The target was the bacterial ribosomal silencing factor RsfS.

Target sequence: MPKQEPIKGEPGSLHALVLESLDEDQAQDIVSIELIGKSSIADYMVVASGRSTRQVASMAAKMAERVKKAGYDSPRVEGLPAADWVLVDTGDVVVHLFRPEVRHFYNLERMWGFGDDAPVSKAEA

Starting minibinder sequence: SKEARNATLARAERFLIGSIVANTNKRIAAAPDGDEATKGRLIQKAIDDIKELTREFQELMAQ

The predicted pose of the binder on its target:
Amino acid sequence: MPKQEPIKGEPGSLHALVLESLDEDQAQDIVSIELIGKSSIADYMVVASGRSTRQVASMAAKMAERVKKAGYDSPRVEGLPAADWVLVDTGDVVVHLFRPEVRHFYNLERMWGFGDDAPVSKAEA
Amino acid sequence: SKEARNATLARAERFLIGSIVANTNKRIAAAPDGDEATKGRLIQKAIDDIKELTREFQELMAQ
């Protein structure tokens, strides 16, 4: 069954490299959110899970290495060594990696849609 | 230029988001082992803080 796909990064782009890095490391529940029209912090926010804090830390380190090897500036990495939640900030692509707590992904995804939703009030109903 | 100013603001916003993430991991590390409910509350609070931060920066960039 085909599904509606998020907008994908251009081939050869940093966004595509980030997605490929996560796929190579077998990240779970990879979601890419285009931020144009929603926030100026980056072009994309990518959210994914690892099976353990060890995998989350490994995915973050490998992504930073792959991004640097491809000729981009080294990303800023926050959340180590605990690795319950790791930020990999590449500038144009902001990556959030979590332990497998799927509920928190949903809250992050809604964050970028929050300003467009009308309150669930009498005015909306 | 306006583009240069907004790029500077975006870097500042990303830096502050990173600080929230780092502080949240410190608080999670201080929680009892296996207390997933406390970890979930800390993460949710951090997400709420990022929402507020993002709103403030959107206002700054609109000026």

All structures and binding effects described here were computed rather than measured.

The first step was R14D/F15Y/I43V. Binder R14 had formed a salt bridge with target D89 and a hydrogen bond to the I41 backbone, while binder F15 and I43 lay against target R76 and W85/H104, respectively. Once these mutations were made, the predicted interaction was undermined. No reliable pose emerged. An aspartate facing target D89 would replace attraction with repulsion, although the other mutations may have contributed.

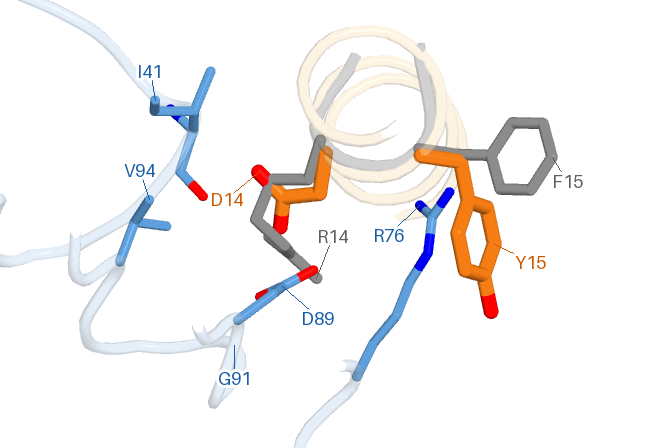
R14D and F15Y overlaid on the earlier pose near target I41, R76 and D89, with old side chains gray, new ones orange and target residues blue. Each close-up shows one of several predicted models, with close polar atoms joined by dashes; the text follows the consensus of the predictions, so the two can differ.

The next step, T24S/K51M, altered residues that packed against target W85 and M111, respectively. For this variant, binding probably deteriorated, and the starting design remained the template. The complex could not be modelled with confidence, but serine lacks a methyl group that may have helped cover the tryptophan.

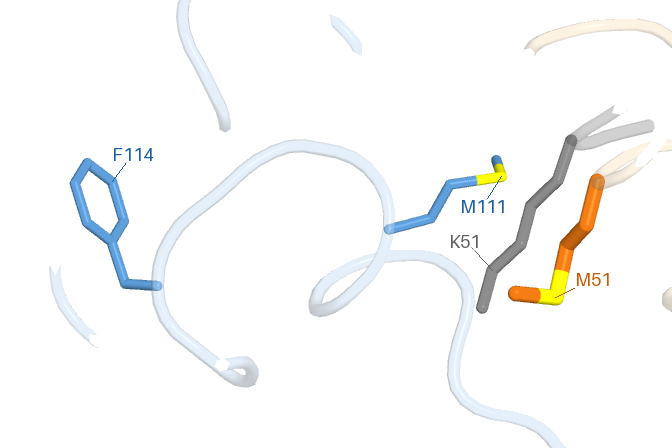
K51M beside target M111 and F114.

In I28N/E36F/I47F, the original binder residues had touched target D84 (I28), formed a salt bridge with target R99 (E36), and packed against target N107 and L108 (I47). The predicted effect was an improvement, and this variant became the template. Binder N28 now hydrogen-bonded to target D84, F36 lay against target R99 and E101, and F47 reached target W85, F98, Y106 and M111. A polar partner for the aspartate and a larger ring in an aromatic patch both made chemical sense, though their contributions could not be separated.

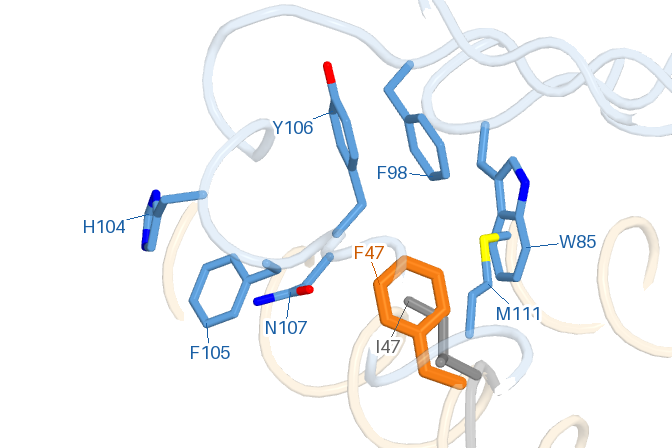
I47F among target W85, F98, Y106 and M111.

F15N/V21Y/D48E came next. Binder F15 had contacted target R76, V21 had packed against target E78, W85 and L87, and D48 had no steady partner. In the prediction, the combination seemed to hurt binding severely, leaving no dependable pose. Tyrosine may have been too bulky for the valine's place against the target's strands.

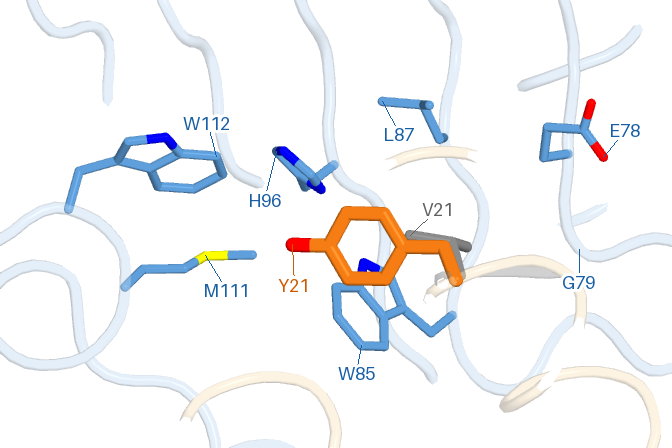
V21Y overlaid on the earlier pose near target E78, W85 and L87.

N25K/G40S/F47I changed binder N25, which hydrogen-bonded to the backbone of target D84 and W85, along with G40, which grazed target V102 and F105, and F47 in the aromatic patch. The variant was expected to bind far less tightly than the template. Its placement was uncertain. Lysine probably could not reproduce the short amide's hydrogen bonds, and isoleucine would fill less of the patch.

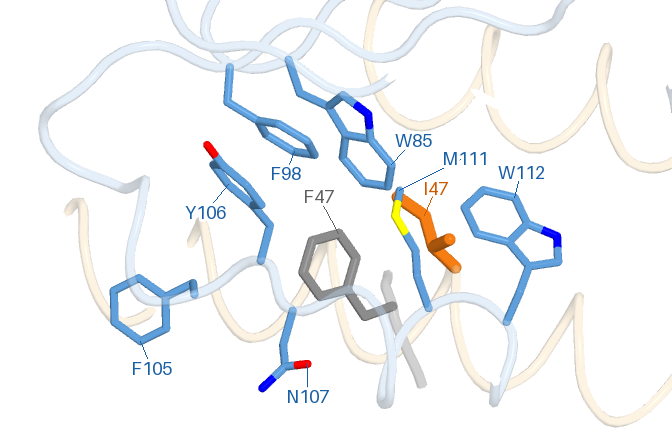
F47I overlaid on the earlier pose near target W85, F98 and M111.

F15E/V21L replaced the binder's ring against target R76 and its valine against target E78, W85 and L87. The predicted outcome, relative to the template, was a large loss, without a credible pose. Glutamate might have paired with the arginine, but any such benefit was apparently outweighed, perhaps by losing the ring or lengthening residue 21.

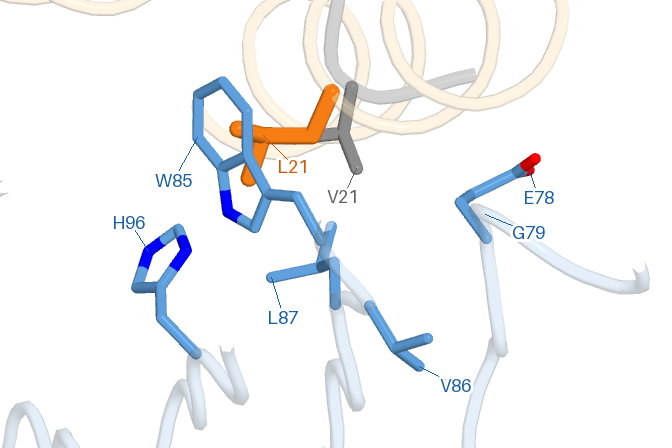
V21L overlaid on the earlier pose near target E78, W85 and L87.

K39A/F47R/M61L involved binder K39, which formed a salt bridge with target D84 but lay near the like-charged R99, together with F47 in the aromatic patch and M61, which only brushed target S40. With these mutations, the computed interaction was greatly weakened. No trustworthy complex was obtained. Placing a charged arginine among largely nonpolar side chains was a plausible cause.

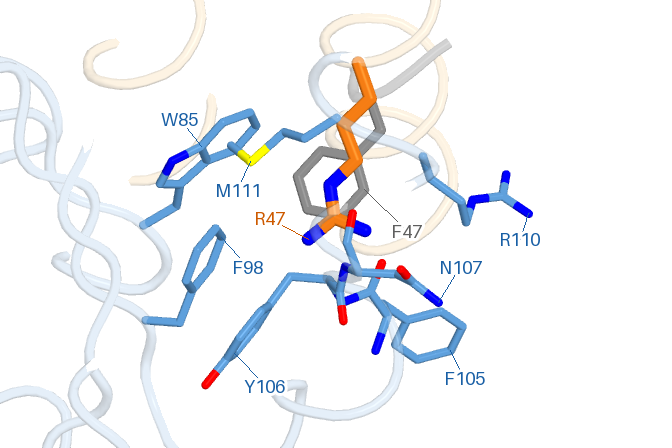
F47R overlaid on the earlier pose near target W85, F98 and M111.

V21L/F36H/K39E altered the binder's valine against target W85 and L87, its ring against target R99 and E101, and its lysine paired with target D84. For this variant, binding probably deteriorated sharply, and the pose was unresolved. Glutamate could have been repelled by target D84, and V21L had now appeared in two unfavorable combinations.

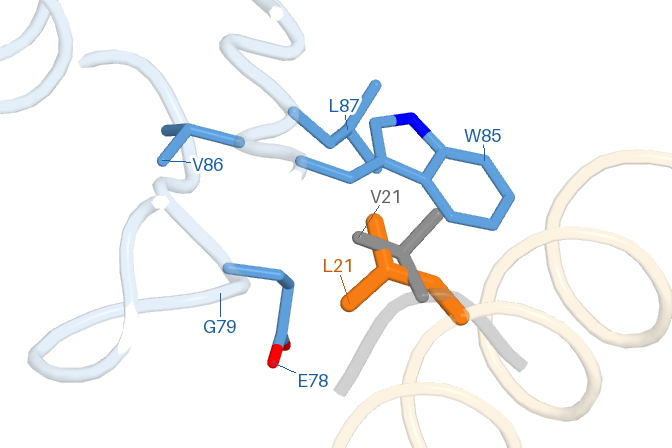
V21L beside target E78, W85 and L87.

In K51P/E56K, binder K51 had only skimmed target R110 and M111, and E56 had no lasting contact. The modelled effect was a severe impairment, with no convincing pose. The contacts did not explain it; either a proline within the second helix or the charge reversal might have disturbed the binder itself.

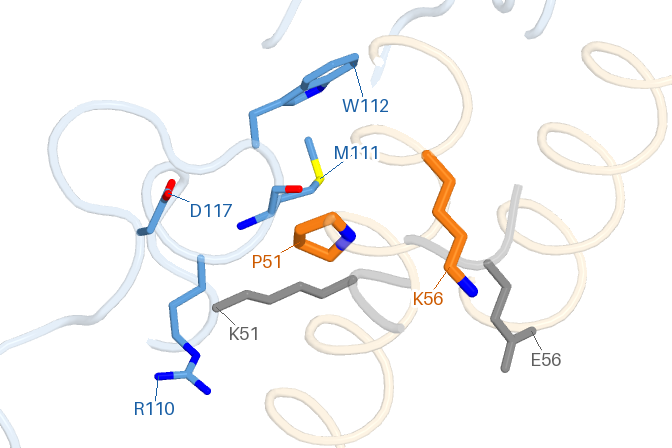
K51P and E56K, with target R110, M111 and W112.

G40S/A46E/D48V changed binder G40, lightly touching target V102 and F105, A46, packed against target W85, and D48, which had no regular partner. The computed result suggested much poorer binding. Binder S40 grazed target F105 and M111, while E46 and V48 made no steady contact. The binder's hydrogen bonds from N28 to target D84 and from F15 to target R76 disappeared, despite new contacts with target Y106. A glutamate was probably ill suited to the alanine's nonpolar place against the tryptophan.

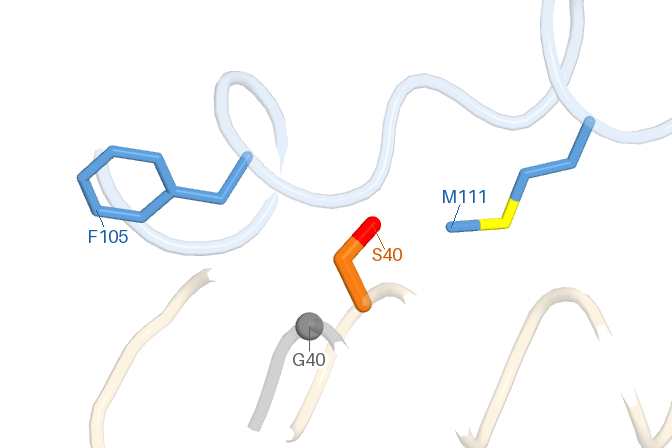
G40S near target F105 and M111, with the old binder overlaid on the new pose.

R41N/A62W replaced two binder residues that had no consistent contact with the target. This variant was predicted to bind much more weakly than the template. Neither new residue engaged the target, yet the pose shifted, separating binder F36 from target R99 and breaking the same two hydrogen bonds. Any effect was presumably indirect.

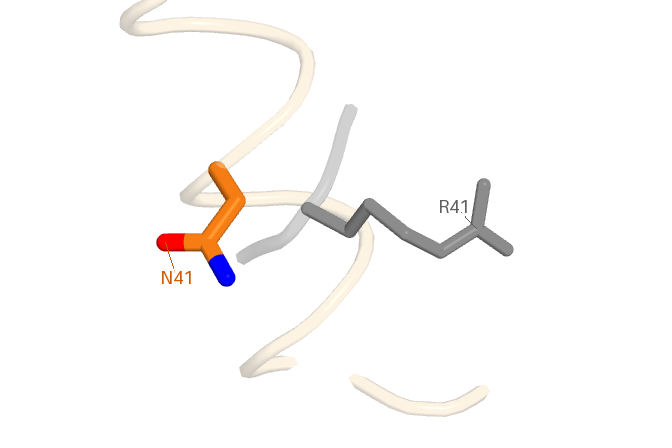
R41N with the old binder overlaid on the new pose and no target residue near enough to draw.

In I17S/A29F/Q44A, binder I17 had packed against target W112, whereas A29 and Q44 had been marginal neighbors of target A82 and F105. The computed outcome against the template was a heavy loss. The binder could not be placed reliably, possibly because serine gave up the isoleucine's hydrophobic surface.

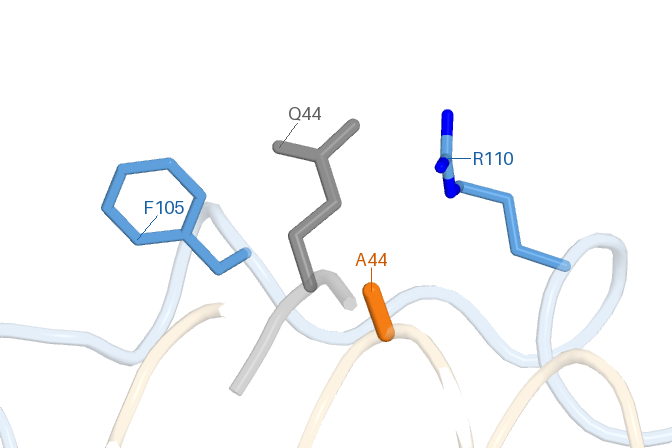
Q44A overlaid on the earlier pose near target F105 and R110.

F15Y/V21S/D33N returned to the binder residues against target R76 and W85/L87, and included a loop aspartate at the fringe of target R99. Once it was introduced, the predicted interaction was badly undermined, with no settled pose. A small, polar serine would have covered the hydrophobic strand surface poorly.

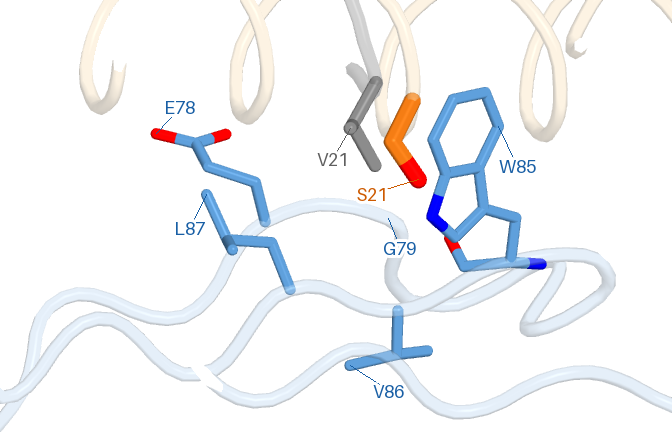
V21S overlaid on the earlier pose near target E78, W85 and L87.

F15Y/V21E/A62W changed the same two interface positions and the binder's noncontacting A62. Binding probably deteriorated greatly, and again no pose was dependable. Glutamate at binder position 21 would have put a charge beside target L87 and near the like-charged E78, although both accompanying mutations had also appeared in earlier losses.

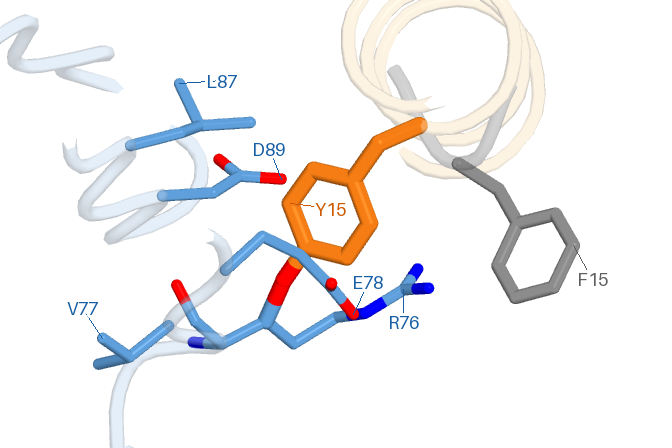
F15Y beside target R76, E78 and D89.

In G18A/V21I, binder G18 had lightly touched target R76, E78 and L87, next to the site of V21. The prediction was a probable impairment. Binder A18 packed against target R76, and I21 kept W85 and L87 but lost E78. Binder R14 no longer packed against target D89 and V94, and F15 lost its hydrogen bond. Even these small additions of bulk may have pushed the first helix out of its close fit.

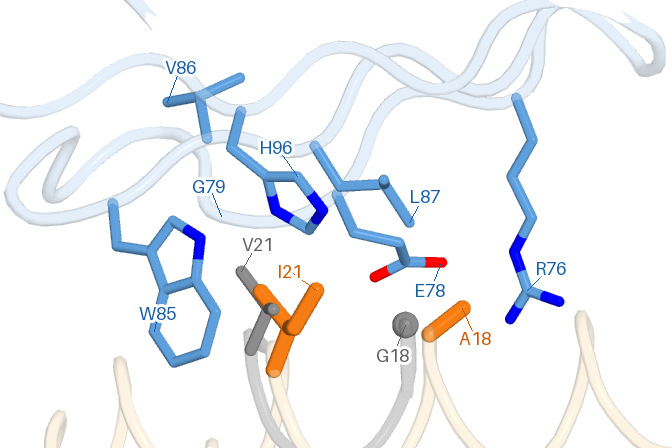
V21I and G18A near target R76, E78, W85 and L87.

A31L/K51P combined a binder loop position without steady contacts and the lysine that skimmed target R110 and M111. In the model, it seemed to help binding greatly, and the variant became the template. Binder L31 remained without a partner, but P51 packed against target M111 and W112. Binder I17 gained target I41 and L87, and I20 gained target W85, while F15's hydrogen bond and K39's salt bridge were lost. Broader nonpolar packing apparently outweighed those polar contacts. Since K51P had fared badly alongside E56K, its effect evidently depended on its companion, and it could not take sole credit.

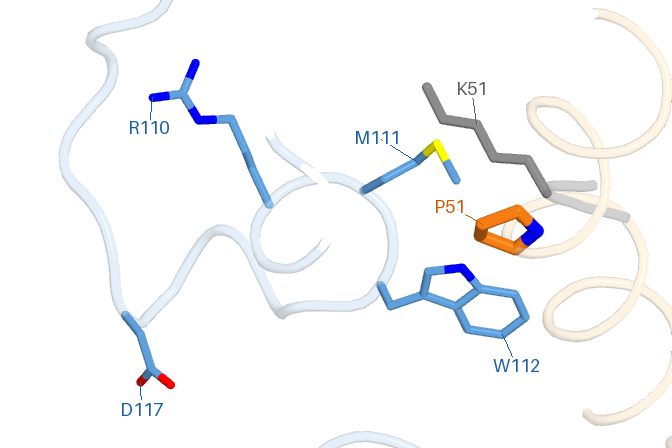
K51P beside target R110, M111 and W112.

R14N/F47I altered binder R14, which paired with target D89 and hydrogen-bonded to the backbone of I41 and G91, and binder F47, now against target M45, W85, H96, F98 and L108. The variant was expected to bind far less tightly than the template. Binder N14 kept the bond to target I41 and gained one to R76, but lost the salt bridge. Binder I47 touched target W85, F98, Y106 and M111, and binder I17 lost target I41 and L87. The shorter side chains probably could not sustain the template's fit.

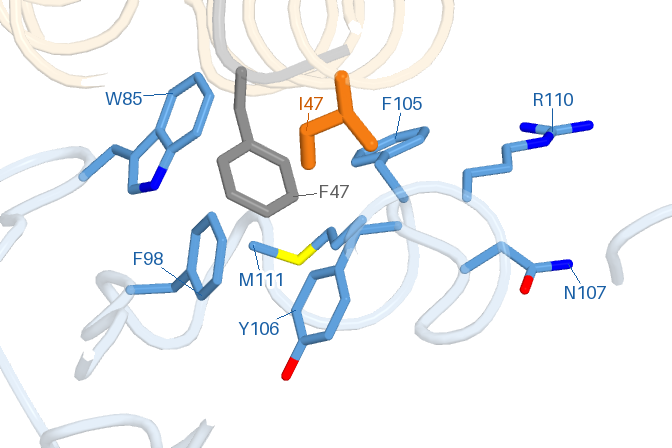
F47I among target W85, F98, Y106 and M111.

The best design therefore carried I28N/A31L/E36F/I47F/K51P. It had a confidently modelled interface and was predicted to bind far better than the starting design.

Final sequence: SKEARNATLARAERFLIGSIVANTNKRNAALPDGDFATKGRLIQKAFDDIPELTREFQELMAQ

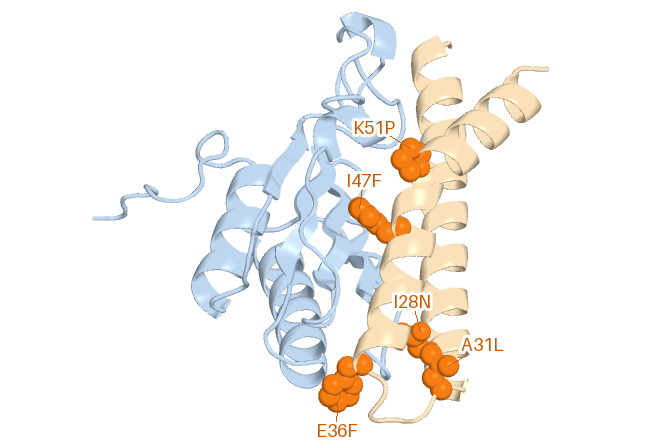
The final complex, with the target pale blue, the binder pale orange and side chains differing from the start as orange spheres.

The predictions favored a binder that enclosed target W85 with mostly nonpolar side chains, here I20, V21, T24, I43, A46, F47 and I50. Binder position 47 appeared to need an aromatic ring reaching target F98, and position 21 a compact valine against target L87. Every replacement of that valine, whether larger, polar or charged, came in a losing variant, although none was tested alone. Binder I17 against target I41 and L87, and P51 against target M111 and W112, extended the hydrophobic surface.

Around this core, the models favored binder R14 for target D89 and the nearby backbone, N25 for the backbone of target D84 and W85, and N28 for target D84, with F15 and F36 lying against target R76 and R99. They argued against charges at binder positions 21, 46 and 47, extra bulk around positions 18 and 21, and shorter side chains at 14 and 47. Positions away from the interface could not be assumed safe to change, since mutations there alone had shifted the predicted pose.